The target is the putative N-acetyltransferase YhbS from Bacillota.

Target sequence: MIIIKIREATLKDLPGIKATVKSAFYREGKHELYNEWEFAERVTQDRGFVKELCLVAVLDEEIVGYILLSKAQIGQKQGLSLGPLAVTKDLQNKGIGKKLVRKGLDIAKSLGYKWVVLLGGDYYLQFGFKPALAHNILLSEDNPENKYVKICFLNETDHEMNGIIRYCDSFYNQNGELL

Starting binder: GEERFREALERVLEVLREALEEGGGSEEARDEARAVLARGEDEGLEPSPPSLEELAEAAALAVAELASNPETEFFSGMRKARPLFRLVAKVRAS

The predicted pose of the binder on its target:
């Protein structure tokens, strides 16, 4: 039985968060594919950052998981995006990611947010996410990635929303393209 | 046109071969990747922009699925594939 504590991240957690993200995304013998650990620090300065939704999973005083939910907008309706989610490579598939997602969604709901979007596969269906394309919610017009967009409605709310997702600024490069 | 699609396709297929060699993804994703590579190796295909574009998009998608990990958030797989989708879209727009 693994005993995991999930709590808000603090500035002192940044080294552990970076190590966890690096472990989760690193591939043997290859250059780092993404700079998600640099993103984890940068996003704390974003206007869309929500402190209560930046969470770490702790095992034996070590950071072993990380999740971020941050502000996003569809049309004029505000909600959240989920990402990154990272679990230390050697501890994956032991329920840590599931606990992080459920805790993040619970807090988001308690804070009054109405929906969460993400890019993800069928793993996320277990948390109540469903294909966003059915609601005409897109990353952009004619984007093949649109079929991987999923949305979770946190409360009984207006499900008649549609449009293009706008993430917080940290998710875009200098050319305005999603990272 | 057509020559630029062929160049884009070759680049995307190269990335797909590398991703498959890295040993990621489900067996279904790996089977699909192999099928896409086999289509790209068919030197007898009469090239046309829609056919080459469809294959390049399928290859970019296969890269994303090979790089995906449920507990590392899909974002990482799509980040690897996104430049490939942009390459294909750029050629289509020209």
């Amino acid at each position: 039985m693994i005993i995991i504590k999930i709590r808000e991240a603090t500035l002192k957690d940044l080294p552990g968060i970076k190590a966890t993200v690096k472990s989760a995304f690193y591939r043997e013998g290859k250059h780092e594919l993404y700079n998600e650990w640099e993103f984890a620090e940068r996003v704390t300065q974003d206007r869309g950052f929500v402190k209560e939704l930046c969470l770490v999973a702790v095992l034996d005083e070590e950071i072993v998981g990380y999740i971020l939910l941050s502000k996003a907008q569809i049309g004029q309706k505000q909600g959240l995006s989920l990402g990154p989610l990272a679990v230390t490579k050697d501890l994956q598939n032991k329920g840590i990611g599931k606990k992080l997602v459920r805790k993040g969604l619970d807090i988001a709901k308690s804070l009054g947010y109405k929906w969460v979007v993400l890019l993800g596969g069928d793993y996320y269906l277990q948390f109540g996410f469903k294909p966003a394309l059915a609601h005409n919610i897109l990353l952009s017009e004619d984007n093949p990635e649109n079929k991987y967009v999923k949305i979770c409605f946190l409360n009984e709310t207006d499900h008649e929303m549609n449009g293009i997702i706008r993430y917080c600024d940290s998710f875009y490069n200098q050319n305005g393209e999603l990272l | 046109g057509e020559e630029r699609f062929r160049e884009a396709l070759e680049r995307v297929l190269e990335v797909l071969r590398e991703a498959l060699e890295e040993g990621g993804g489900s067996e279904e994703a790996r089977d699909e990747a192999r099928a896409v590579l086999a289509r790209g190796e068919d030197e007898g295909l009469e090239p046309s922009p829609p056919s080459l574009e469809e294959l390049a998009e399928a290859a970019a998608l296969a890269v994303a699925e090979l790089a995906s990990n449920p507990e590392t958030e899909f974002f990482s797989g799509m980040r690897k594939a996104r430049p490939l989708f942009r390459l294909v879209a750029k050629v289509r727009a020209s």

All structures and binding outcomes here are computed predictions, not measurements.

## Mutant 1

Problem: Would a binder with E73→V, F75→W and S76→N bind better or worse than the starting design, our first incumbent?

Solution: Worse, by prediction. Originally, E73 grazes target F25 and L85, F75 rests against target L119 and F171, and S76 meets target F25. The mutant cannot be placed reliably, so its new contacts are unknown. Tryptophan may be too bulky, but no replacement can be blamed alone.

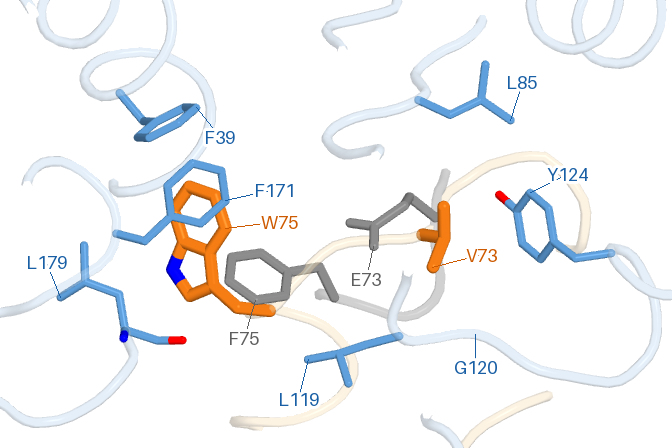
E73→V and F75→W, with old side chains gray, new ones orange, and target residues including L85, L119 and F171 blue. Only one of the repeated predictions is pictured each time, with dashes for its possible hydrogen bonds; a bond that most other predictions lack is treated as absent in the text.

## Mutant 2

Problem: How does a mutant with F74→R, R79→I and F85→R stack up against the incumbent?

Solution: It is predicted to fall behind. F74 had leaned on target L119, F85 on target P144 and E145, and R79 had a salt bridge to target E36. No dependable complex emerges, perhaps because charged arginines are poor substitutes for two nonpolar rings.

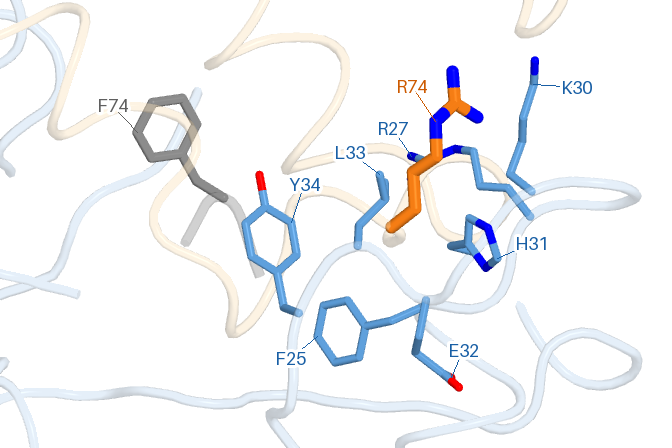
F74→R, overlaid on the earlier design's pose, with target F25, R27 and Y34.

## Mutant 3

Problem: Do N69→R, E73→R and R86→G favor or disfavor binding?

Solution: They disfavor predicted binding. N69 had hydrogen-bonded to target Q92, while R86 held target E177 by a salt bridge and the L178 backbone by a hydrogen bond. The new arrangement is uncertain, but glycine has no side chain to do arginine's work.

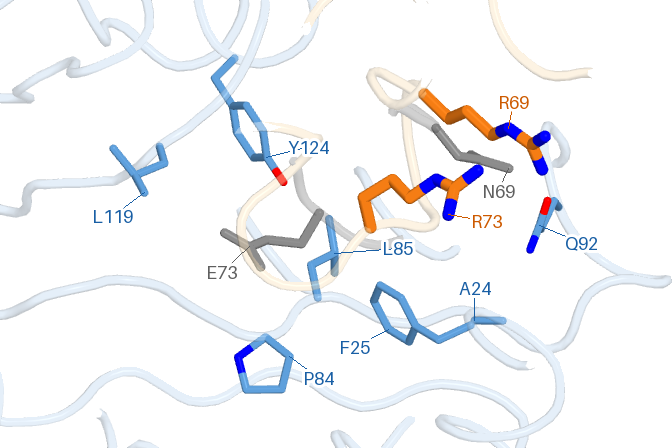
E73→R and N69→R with target F25, L85 and Q92.

## Mutant 4

Problem: Would a mutant with F74→V, S76→D and F85→N outcompete the incumbent?

Solution: No, it is expected to lose, and it finds no clear seat on the target. The rings that met target L119 and P144 are gone, and aspartate may be unwelcome beside the target's nonpolar F25.

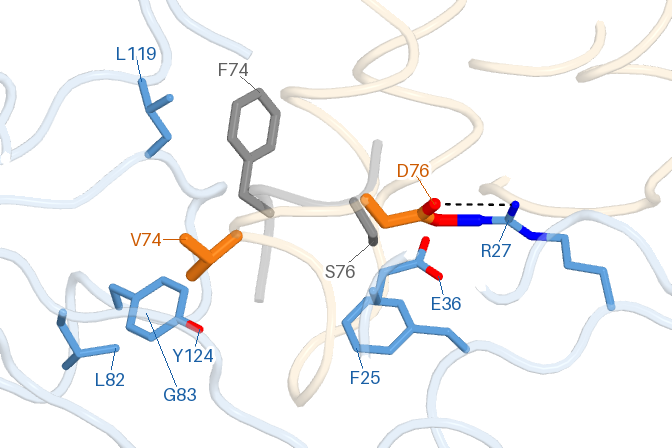
F74→V and S76→D with target F25, E36 and L119.

## Mutant 5

Problem: What is the verdict on T72→L, E73→M and F85→V?

Solution: Unfavorable; computed binding goes down. T72 had sat against target A24 and F25, where leucine might crowd the loop, and valine offers target P144 less surface than F85 did. With no trustworthy new contacts, both explanations are guesses.

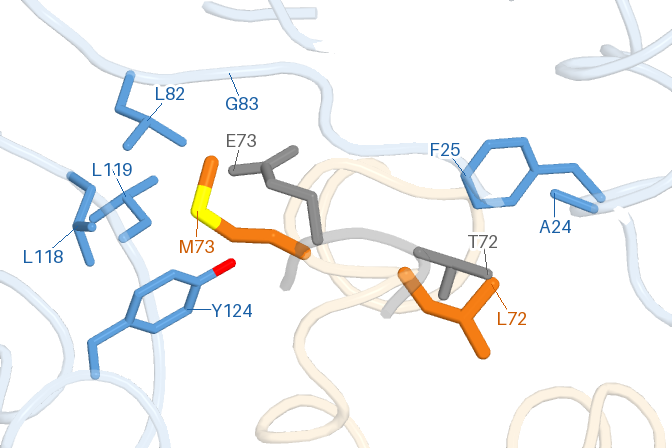
E73→M and T72→L with target A24, F25 and Y124.

## Mutant 6

Problem: Would a mutant with E73→Q, S76→T and K80→F bind the target better or worse than the incumbent?

Solution: Worse in the prediction, so the starting design stays. K80 had lain along target L33 and Y34, and the other two replacements are modest changes near target F25. The mutant's placement is unresolved, and the old contacts do not explain the loss.

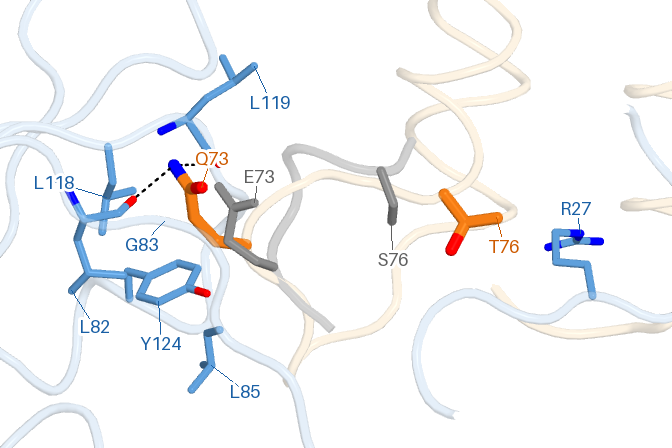
E73→Q and S76→T with target R27, L85 and Y124.

## Mutant 7

Problem: How does a mutant with N69→P and R79→M compare with the incumbent?

Solution: It comes out ahead on predicted binding, and both replacements carry forward. Position 69 trades a hydrogen bond to target Q92 for packing against target F25. M79 gives up target Y34 and the E36 salt bridge but keeps L179.

Nearby, binder T72 gains a backbone hydrogen bond to target Y124 and binder F75 reaches target F39 and L178, though binder P70 leaves target Y123. Proline may stiffen the loop while methionine suits the nonpolar patch; their contributions cannot be separated.

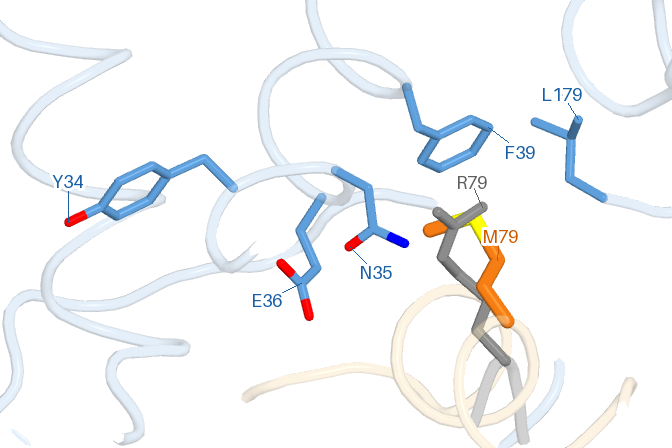
R79→M with target Y34, E36 and L179.

## Mutant 8

Problem: Do T72→A, E73→Q and K80→F help or hinder binding?

Solution: They greatly hinder modelled binding, leaving no credible complex. In the new incumbent, T72 touches target F25, and E73 meets target G83 and P84. Removing K80 could ease repulsion from target R27, but any relief seems outweighed, perhaps by disturbed loop packing.

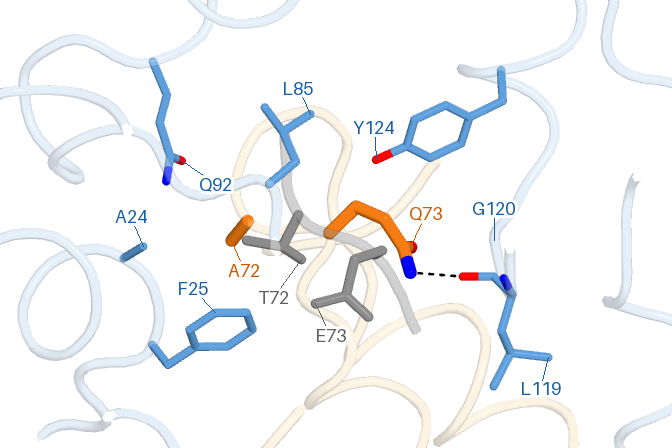
E73→Q and T72→A with target A24, F25 and Y124.

## Mutant 9

Problem: Would a mutant with E71→A and E73→N beat the incumbent to the target?

Solution: No, it is predicted to lose badly. E71 nestles against target V87, G97 and Y123 and hydrogen-bonds to the target backbone at N93 and G97. Although the mutant's position is unclear, alanine's side chain cannot make those bonds. Shortening residue 73 may also hurt.

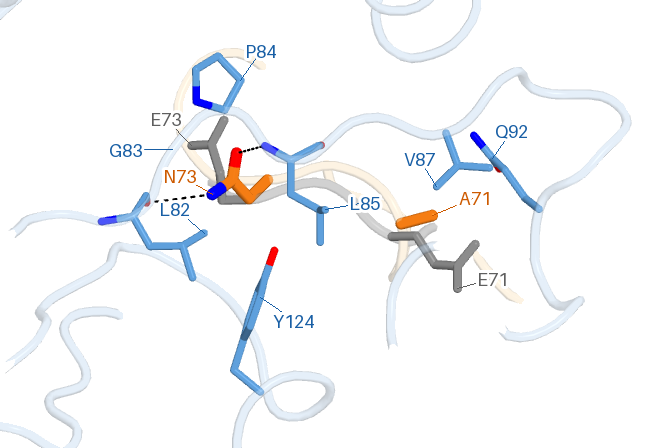
E71→A and E73→N with target G83, P84 and V87.

## Mutant 10

Problem: What verdict do A62→L, S76→Y and F85→I earn?

Solution: Favorable; predicted binding goes up, and all three stay. Y76 keeps serine's contacts with target F25 and E36, adds F39 and P84, and hydrogen-bonds to the E36 backbone. L62 brushes target Y148, where alanine had no steady contact, and position 85 shifts from target P144 and E145 to N143.

Filling the space around position 76 plausibly helps, though it is not tested alone. The gain comes despite binder M78 losing target E145 and Y148, and binder R82 losing its salt bridge to E145.

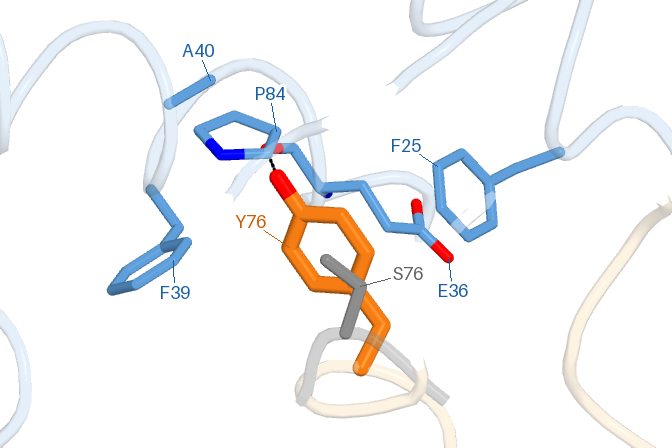
S76→Y with target F25, E36, F39 and P84.

## Mutant 11

Problem: Would a mutant with A19→V, E57→L and Y76→I bind better or worse than the incumbent?

Solution: Better, as computed, making it the new incumbent. I76 retains target F25, E36 and F39 but drops P84 and the hydrogen bond, suggesting that nonpolar bulk is enough here. V19 picks up a faint contact with target R27, and position 57 has no steady partner before or after.

Binder E73 also moves from target P84 to L82, and binder F75 gains target Y167. Which replacement drives the gain remains open.

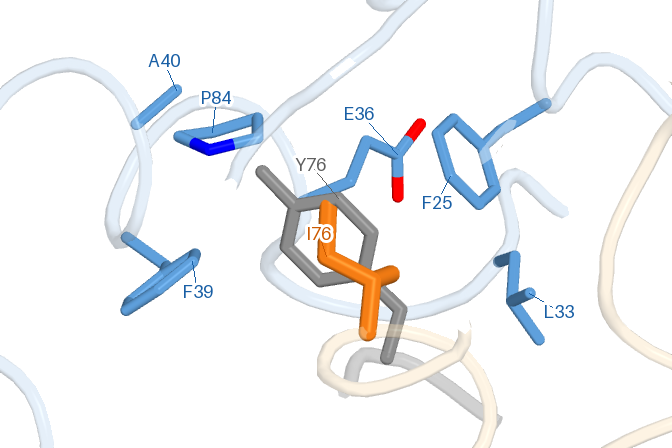
Y76→I with target F25, E36 and F39.

## Mutant 12

Problem: Where do E71→M, I76→R and R82→I leave the binder relative to the incumbent?

Solution: Far behind in predicted binding, with no reliable placement. Methionine lacks the carboxylate that gripped the target's N93 and G97 backbone, and arginine brings charge to the site by target F25 and F39. R82's hydrogen bond to the target L179 backbone presumably goes too.

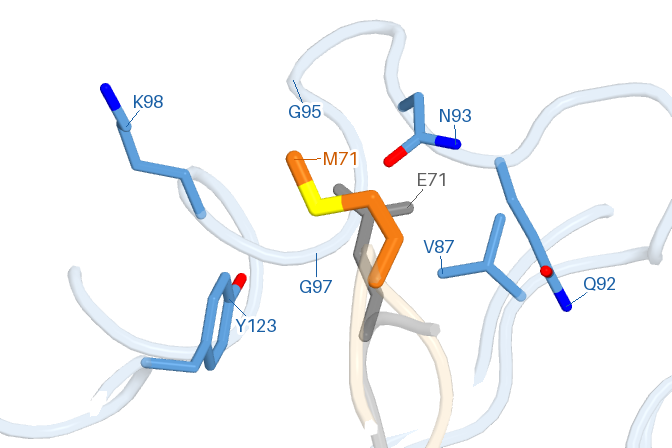
E71→M with target V87, N93, G97 and Y123.

## Mutant 13

Problem: Is binding favored or disfavored by E65→R, P69→N and K80→F?

Solution: Strongly disfavored, by prediction. E65 had hydrogen-bonded to target Y148, P69 had rested on target A24 and F25, and K80 on target Y34. The new contacts are undetermined. Restoring asparagine may loosen the loop, but either accompanying replacement could matter as much.

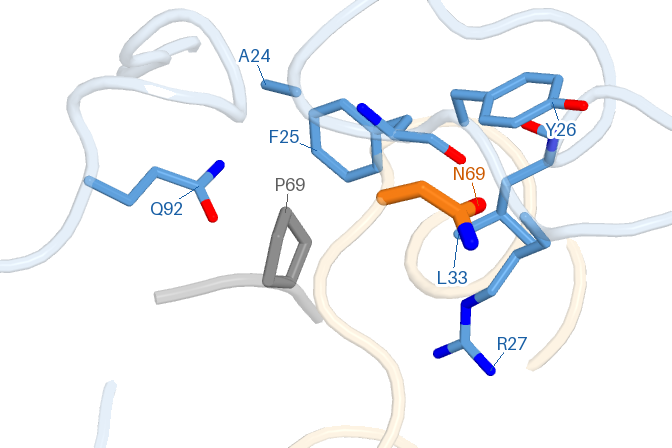
P69→N, overlaid on the earlier design's pose, with target A24, F25 and Q92.

## Mutant 14

Problem: Would a mutant with F75→Y and M79→N outcompete the incumbent?

Solution: No, it is expected to lose by a wide margin. F75 sits among target F39, L119, Y167, F171, L178 and L179, and binder M79 shares F39 and L179. No convincing complex forms, plausibly because both replacements push polar groups into a greasy pocket.

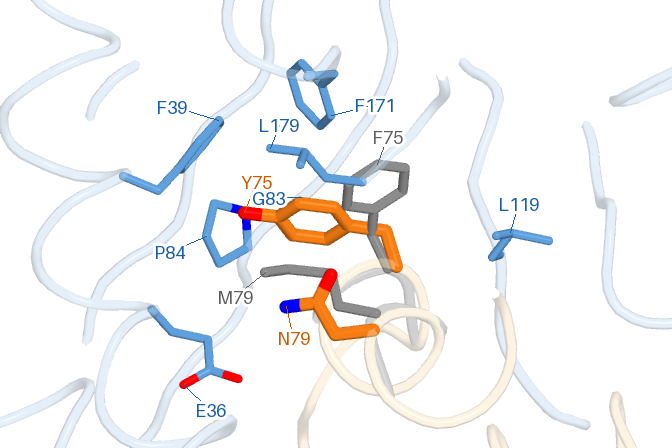
F75→Y and M79→N with target F39, L119, F171 and L179.

## Mutant 15

Problem: How should we judge E71→P and I85→V?

Solution: Very unfavorably; computed binding drops sharply, and the fit becomes uncertain. Proline cannot reproduce glutamate's bonds to target N93 and G97, and valine trims a side chain that met target D142 and N143. Every mutant replacing E71 fares far worse, which suggests an anchor, though it never changes alone.

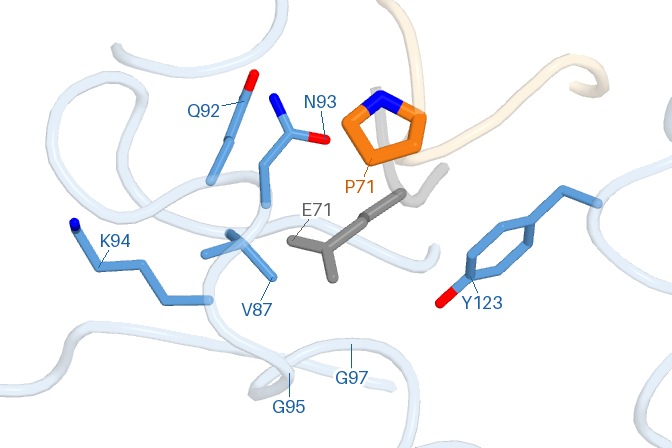
E71→P with target V87, N93 and G97.

## Mutant 16

Problem: Would G24→Y, L61→K and R92→E give a better or worse binder?

Solution: A far worse one, in the prediction. L61 had pressed against target N146 and Y148, while G24 and R92 only skimmed target R27 and D142, respectively. Lysine may spoil that packing and glutamate may repel D142, but there is no dependable mutant complex to check.

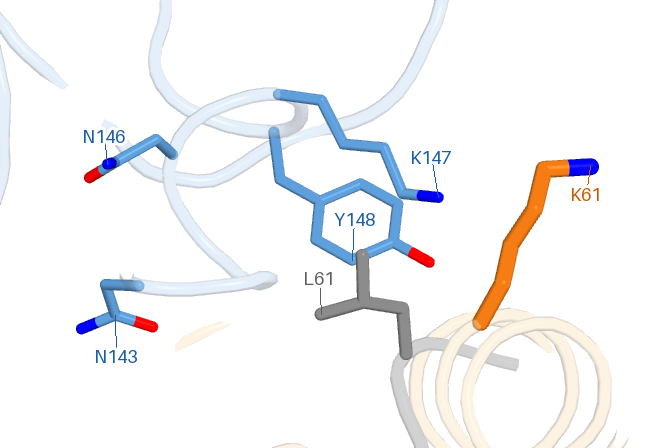
L61→K with target N146, K147 and Y148.

## Mutant 17

Problem: How does a mutant with F74→V and R86→H measure up?

Solution: It trails far behind on modelled binding, so the incumbent stands. F74 lies across target L119, G120, G121 and Y148, bonding backbone to backbone with L119. The new geometry is unsettled, but valine probably covers less of that surface, and the shorter, mostly neutral histidine is unlikely to keep R86's salt bridge to target E177.

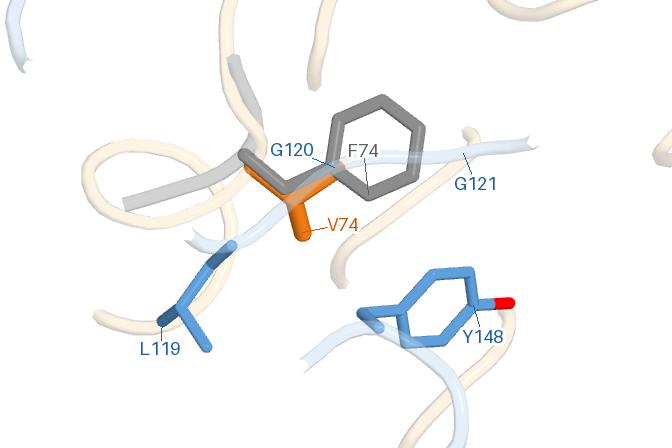
F74→V with target L119, G120, G121 and Y148.

## What the predictions favor

The best design is mutant 11, predicted to bind far better than the start. It carries A19→V, E57→L, A62→L, N69→P, S76→I, R79→M and F85→I.

Final binder: GEERFREALERVLEVLREVLEEGGGSEEARDEARAVLARGEDEGLEPSPPSLEELALAAALLVAELASPPETEFFIGMMKARPLIRLVAKVRAS

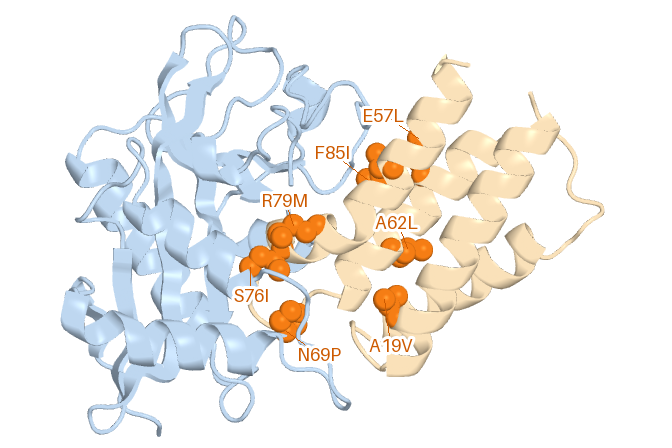
The final complex, with the target pale blue, the binder pale orange, and side chains that differ from the start as orange spheres.

Because replacements came in groups, each position's preference is an inference. The predictions favor a nonpolar center on the binder: phenylalanine at 74 over target L119 to G121, phenylalanine at 75 and methionine at 79 by target F39 and L179, and isoleucine or tyrosine at 76 against target F25 and F39. Binder P69, L61 and I85 extend the packing.

Around that center, they favor keeping specific polar links: binder E71 to the target's N93 and G97 backbone, binder E65 to target Y148, and binder R82 and R86 to the target's tail, E177 to L179. Binder T72 and E73 also seem best left alone.

They argue against adding polarity at binder positions 75 and 79, putting charge at 61, 74 or 76, shrinking F74, or giving up the carboxylate at 71.